# Substitutions in a minibinder against high-potential iron-sulfur protein

The target is high-potential iron-sulfur protein from Pseudomonadota.

Target sequence: MVSRRNFVKLAAVSASVPLLGQVSLSASAAEKVPADDPAALSLKYVEVASDATRTDKGGVAGADQICGNCRFYADSDTPDWGGCVLFQNRLVAKGGWCVGWVPAT

Starting binder: DPEEIIKSFKRATKKMKKIVKEKVKEKGKKITDDMIDEIFNIAEEIVEDQAEEGNPEAAPAIAFSIIAGIVS

This is the structural model for those sequences.
Amino acid sequence: MVSRRNFVKLAAVSASVPLLGQVSLSASAAEKVPADDPAALSLKYVEVASDATRTDKGGVAGADQICGNCRFYADSDTPDWGGCVLFQNRLVAKGGWCVGWVPAT
Amino acid sequence: DPEEIIKSFKRATKKMKKIVKEKVKEKGKKITDDMIDEIFNIAEEIVEDQAEEGNPEAAPAIAFSIIAGIVS
């Protein structure tokens, strides 16, 4: 005699989860912030800090401010790219900058 | 009404800051209270700047996504 109420639910759930396209996106290393990202546009993020107008802040000259010395930056396994808290830990260029920059110290 | 959007955002985030700080501790993230305060300041500045530029409707969603990233 078979239980009629429980086996169908388990099979249906198992079949649907592994086949979503998220595996190809989530299997990648952390994604770089795209140029058209709404947060990147709002924060005026640039991959090359010299492309931005940077004013002195927190005792650091504007010309010395890069993502690599920002409080929100964390080194990653990708050389010259690191996670930024402001972009959901997506990768920003270590030599980049945005208006959210604050000194690491 | 830009001023009303800014006021509403500030009321909402005042309640959220304690919740976010509690969640950060619960998840064991290395984000300090000072960093959380600064991220909320940045989110408010986005809303204020976009409201002044005539784009007040999208700015809160962008700012909330930055705040949500603290605990994600």

Every structure and outcome here is a model's prediction rather than an experimental finding.

## Variant 1

Q: Which way does I31F/I39M shift affinity for the target?

A: Sharply downward, by prediction. Binder I31, in a loop, rests on target V85, and I39, in helix 2, meets target F72 and L86. The variant has no reliable pose, so neither substitution can be singled out.

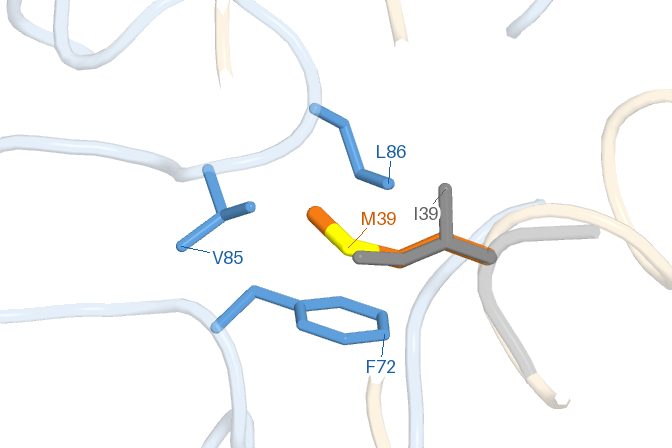
I39M overlaid on the earlier pose near target F72, V85 and L86, with the old side chain gray, the new one orange and target residues blue. These views use one predicted model apiece and draw its polar contacts as dashes; the discussion ignores those that don't recur across predictions.

## Variant 2

Q: What does I42T do to binding?

A: It greatly impairs predicted binding. Binder I42, in helix 2, lies against target F72, L86 and G100, whereas threonine only grazes F72, G100 and V102. The binder shifts, and its M35 loses target R71 and F72. Despite a new salt bridge elsewhere, the smaller, polar side chain seems a poor fit for this hydrophobic patch.

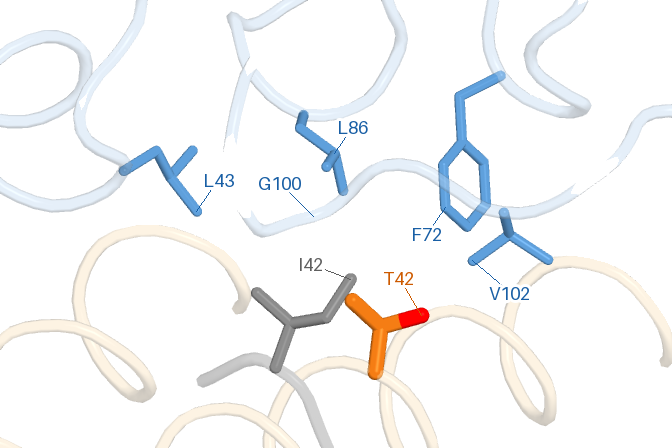
I42T among target F72, L86, G100 and V102.

## Variant 3

Q: What's the effect of I62Y/S65N?

A: Negative, as modelled. In binder helix 3, Y62 keeps target P38 but trades A39 for S42, while N65 retains a backbone hydrogen bond to target Q88. The pose moves, and binder I46 and I66 lose target S42 and A39, respectively. Tyrosine may be too bulky here.

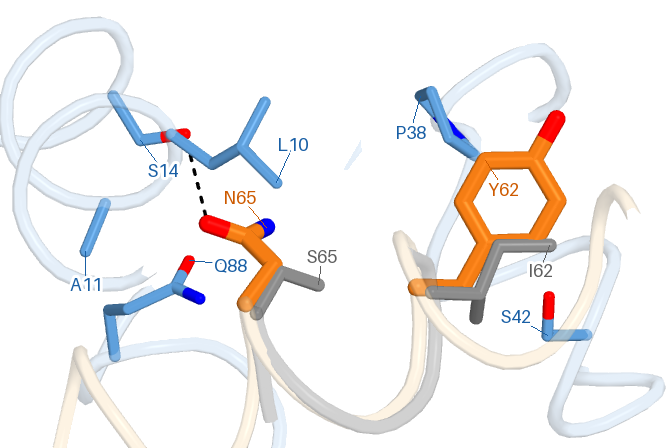
I62Y/S65N near target P38, S42 and Q88.

## Variant 4

Q: In which direction does I31Y/M35S/I39W/I42T move affinity?

A: Downward; affinity likely drops steeply. Binder positions 31, 35 and 39 give up their contacts with target V85, R71, F72 and L86. The binder adopts a different pose, with T42 hydrogen-bonding to target R71 and touching F72 and V102. That apparently cannot replace the lost hydrophobic contacts.

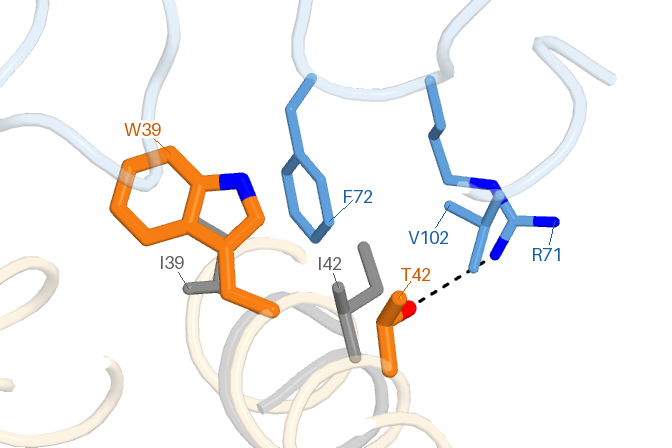
I42T and I39W with target R71, F72 and V102.

## Variant 5

Q: How does E38Q/E44T change binding?

A: It enhances predicted binding. In binder helix 2, E38 leans on target F72 and V102, whereas Q38 lies along target R71 and hydrogen-bonds to it. Binder position 44 has no lasting contact before or after. The neutral amide's new bond is a plausible cause, though it is not tested alone. This becomes the working design.

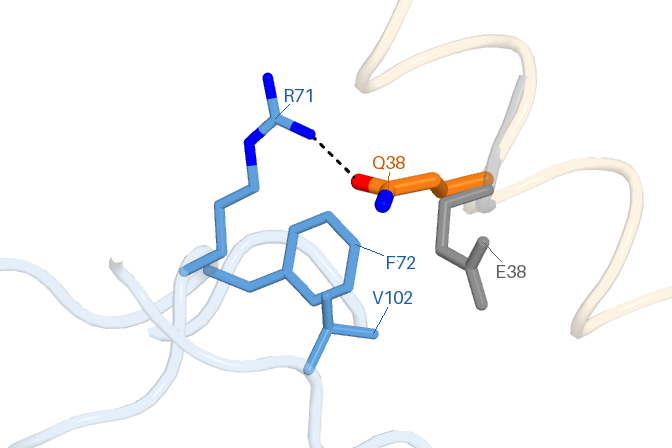
E38Q beside target R71, F72 and V102.

## Variant 6

Q: What effect does I62V have?

A: Neutral, by prediction. Valine in binder helix 3 reaches target P38 and A39 just as isoleucine does, so the extra carbon seems dispensable. The working design keeps I62.

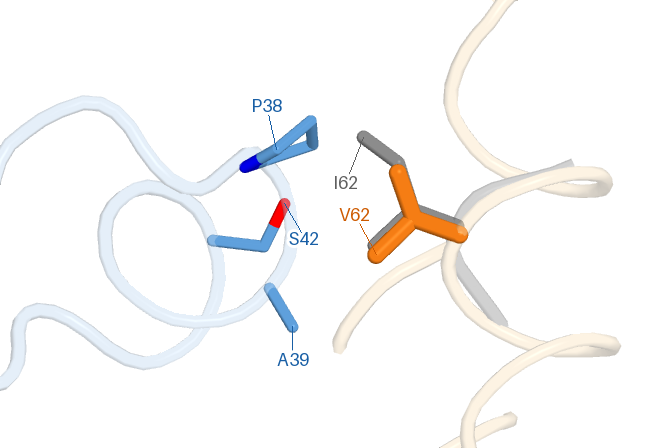
I62V beside target P38, A39 and S42.

## Variant 7

Q: Where does E3A/K18P/E22R/S65N take affinity?

A: Upward; affinity likely rises. The first three substitutions lie in binder helix 1, with no stable target contact before or after. Binder N65 makes the same backbone hydrogen bond to target Q88 as serine. The contacts do not explain the gain, and all four substitutions join the working design.

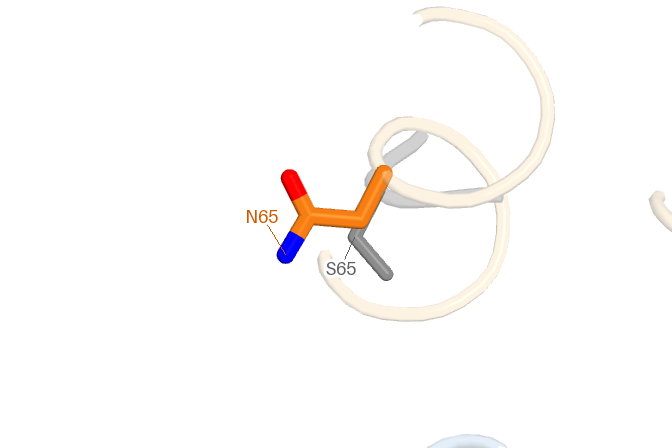
S65N, with no target residue close enough to draw.

## Variant 8

Q: What does D34W/M35I do to binding?

A: It is expected to impair binding. In binder helix 2, D34 forms a salt bridge with target R71; tryptophan instead touches target K57, G58, V102 and P103. Binder I35 keeps target R71 and F72 and adds V102. As the pose shifts, binder Q38 loses target R71 and I42 loses target F72. The new contacts probably fail to repay these losses.

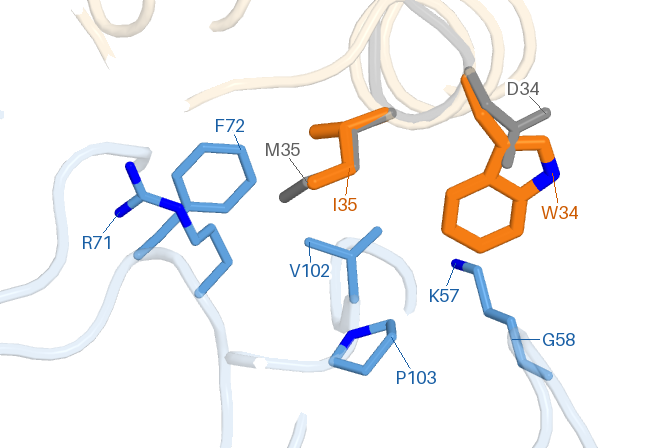
D34W/M35I among target K57, G58, R71, F72, V102 and P103.

## Variant 9

Q: What's the verdict on Q38H?

A: Negative, in the prediction. Binder Q38 lies along target R71 and hydrogen-bonds to it, while histidine touches only target V102. Glutamine's flexible amide seems better placed than a rigid ring to accept a bond from the arginine.

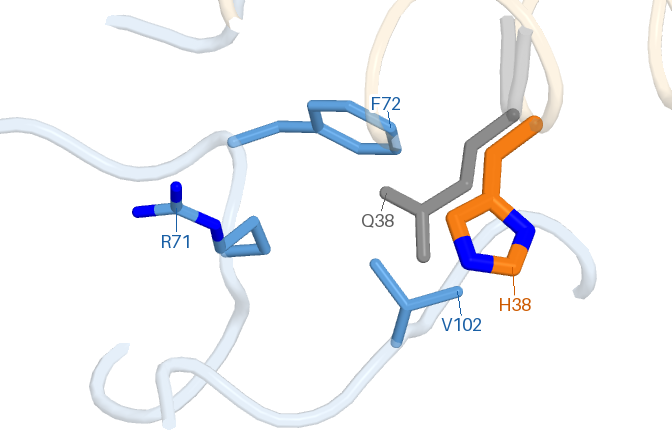
Q38H near target R71, F72 and V102.

## Variant 10

Q: Which way does I62M/I66M shift affinity?

A: Downward; affinity likely drops. In binder helix 3, M62 keeps target A39 but exchanges P38 for S42, and M66 keeps target L86 but loses A39. Binder I46 also leaves target S42. Compact, branched side chains may fit this surface better than flexible methionines.

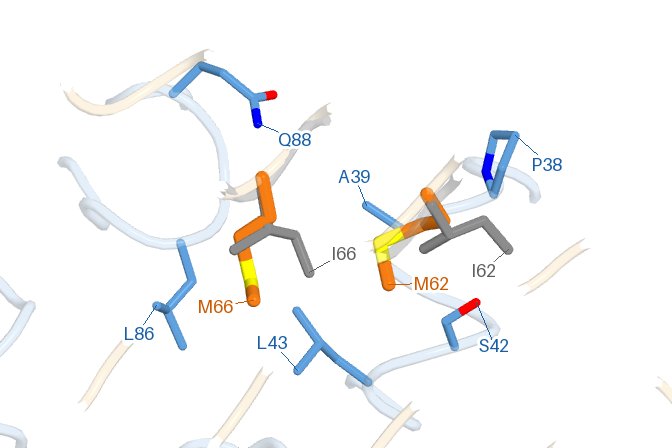
I62M/I66M near target P38, A39, S42 and L86.

## Variant 11

Q: What does I62V do to binding in the present working design?

A: It leaves predicted binding about unchanged. Either binder side chain again covers target P38 and A39, and I62 stays.

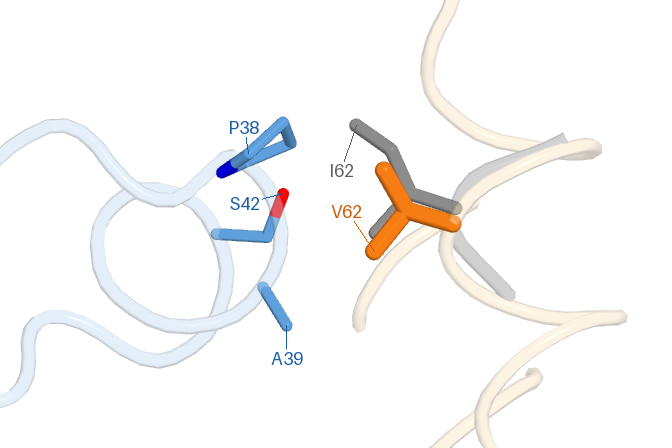
I62V facing target P38, A39 and S42.

## Variant 12

Q: What's the effect of D34Q/M35I/Q38G/I66L?

A: Strongly negative, as computed. The substitutions alter binder D34, M35 and Q38, which all engage target R71, and binder I66, which meets target A39 and L86. No dependable pose emerges. Removing both the charge and the amide facing R71 may contribute.

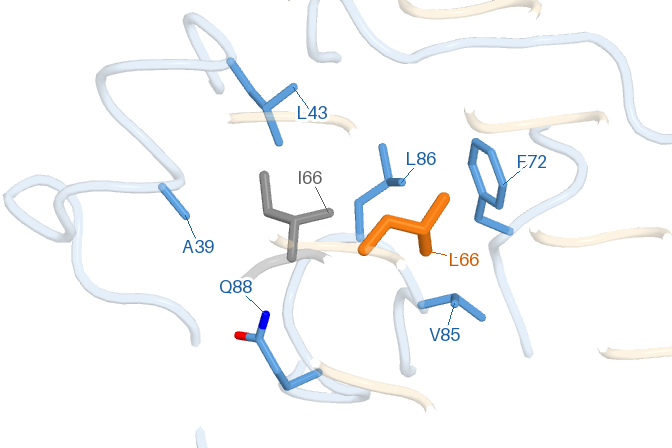
I66L near target A39, L43 and L86.

## Variant 13

Q: In which direction does I31L/D34N/M35L/Q38F move affinity?

A: Far downward, by prediction. Binder N34 loses the salt bridge to target R71, and F38 swaps the hydrogen bond for contact with target F72 and V102. In the shifted pose, binder L35 and I42 lose target F72, while L31 moves onto it from the edge of target V85. Again, the loss of R71's polar partners is a likely factor.

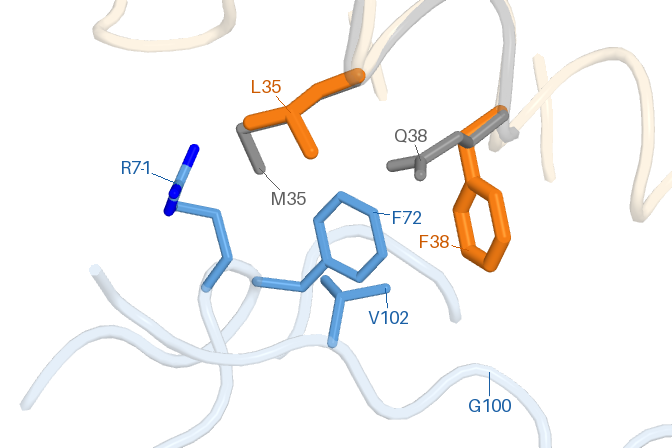
Q38F and M35L near target R71, F72 and V102.

## Variant 14

Q: How does I31L/A59G/I62V/I70L change binding?

A: It is predicted to enhance binding. Binder L31 settles against target V85, which I31 now only skims, and L70 in helix 3 brushes the same residue. Binder V62 keeps target P38 and A39, and position 59 remains out of contact. Better coverage of V85 may outweigh binder I46 and I66 losing target S42 and A39, though the credit cannot be assigned. All four substitutions carry forward.

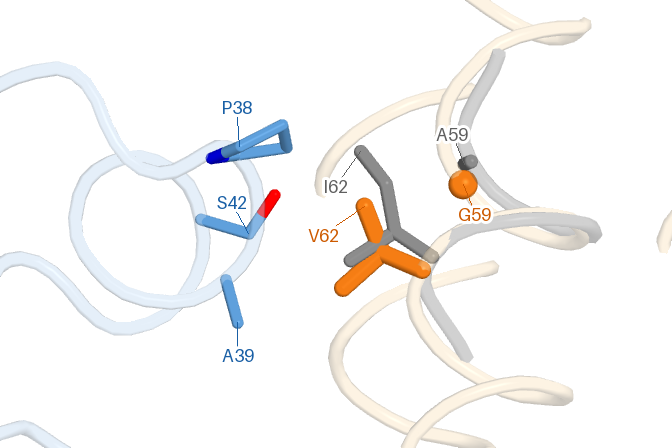
I62V and A59G near target P38, A39 and S42.

## Variant 15

Q: What effect does L31F/Q50T/E53R/I66F have?

A: A strongly negative one, as modelled. Binder F31 and F66 still meet target V85 and L86, respectively, but binder I42 loses L86. In binder helix 2, T50 and R53 give up faint contacts with target S42 and K44. The rings may crowd the hydrophobic patch, though these modest contact changes hardly explain so large a drop.

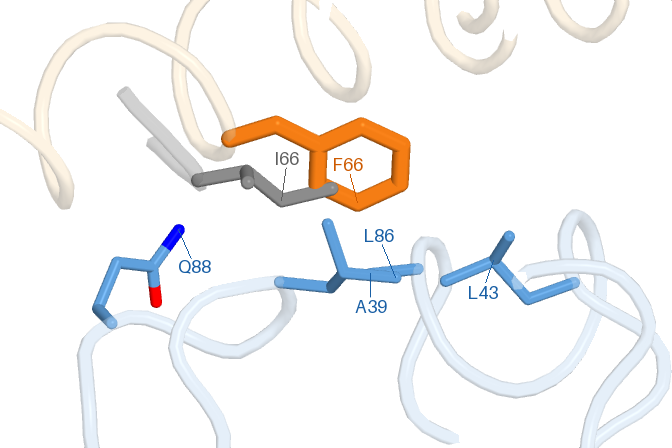
I66F near target A39, L43, L86 and Q88.

## Variant 16

Q: Which way does Q50H shift affinity?

A: Upward; affinity likely rises. Binder Q50 hardly reaches target S42, whereas histidine hydrogen-bonds to it, and binder I46 regains contact with that serine. A ring nitrogen suits the polar serine and may steady this end of helix 2. H50 joins the working design.

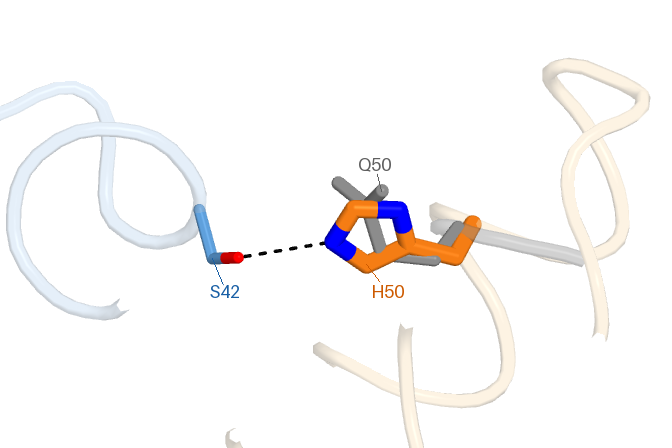
Q50H beside target S42.

## Variant 17

Q: What does L31I/D34E/Q38L/I66R do to binding?

A: It severely impairs predicted binding, leaving no trustworthy pose. The substitutions shift the branching at binder 31 beside target V85, lengthen the acid paired with target R71 and remove the amide bonded to it. They also put a charge at binder 66, facing hydrophobic target A39 and L86. Any of these could contribute.

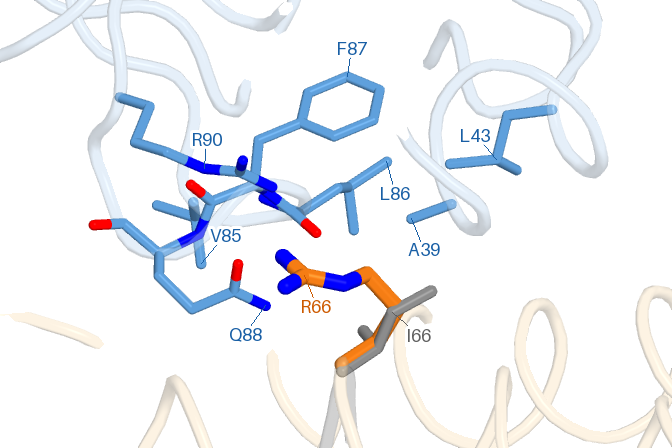
I66R overlaid on the earlier pose near target A39, L43 and L86.

## The resulting design

Variant 16 is the best overall, with a confidently modelled interface and far better predicted binding than the start. It carries E3A/K18P/E22R/I31L/E38Q/E44T/Q50H/A59G/I62V/S65N/I70L.

Final binder: DPAEIIKSFKRATKKMKPIVKRKVKEKGKKLTDDMIDQIFNIATEIVEDHAEEGNPEAGPAVAFNIIAGLVS

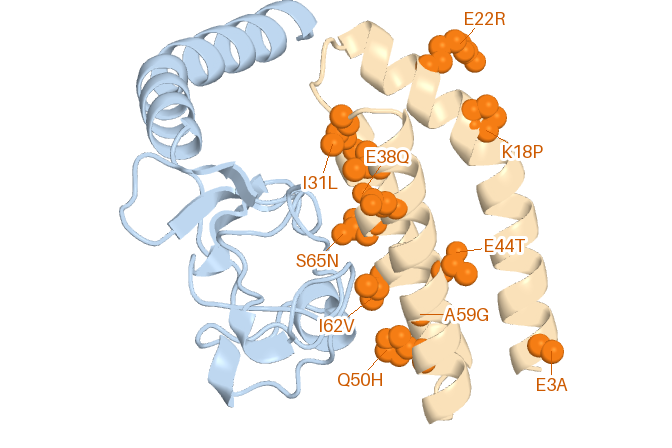
The final complex, with the target pale blue, the binder pale orange and side chains that differ from the start as orange spheres.

## What this target wants

The predictions favor an aliphatic core. Binder M35, I39 and I42 gather around target F72, and I39, I42 and I66 cover target L86. Binder L31 meets target V85, and I46 meets target S42 and L43. Isoleucine and valine serve about equally at binder 62, against target P38 and A39.

Around that core, the predictions favor specific polar partners: binder D34 and Q38 for target R71, and binder H50 for target S42.

The clearest substitutions to avoid are threonine at binder 42 and histidine at 38, each unfavorable alone. Variants with aromatic rings at binder 31, 34, 39, 62 or 66, or with methionine or arginine at 66, also fare worse in prediction, but those substitutions appear only in combination with others.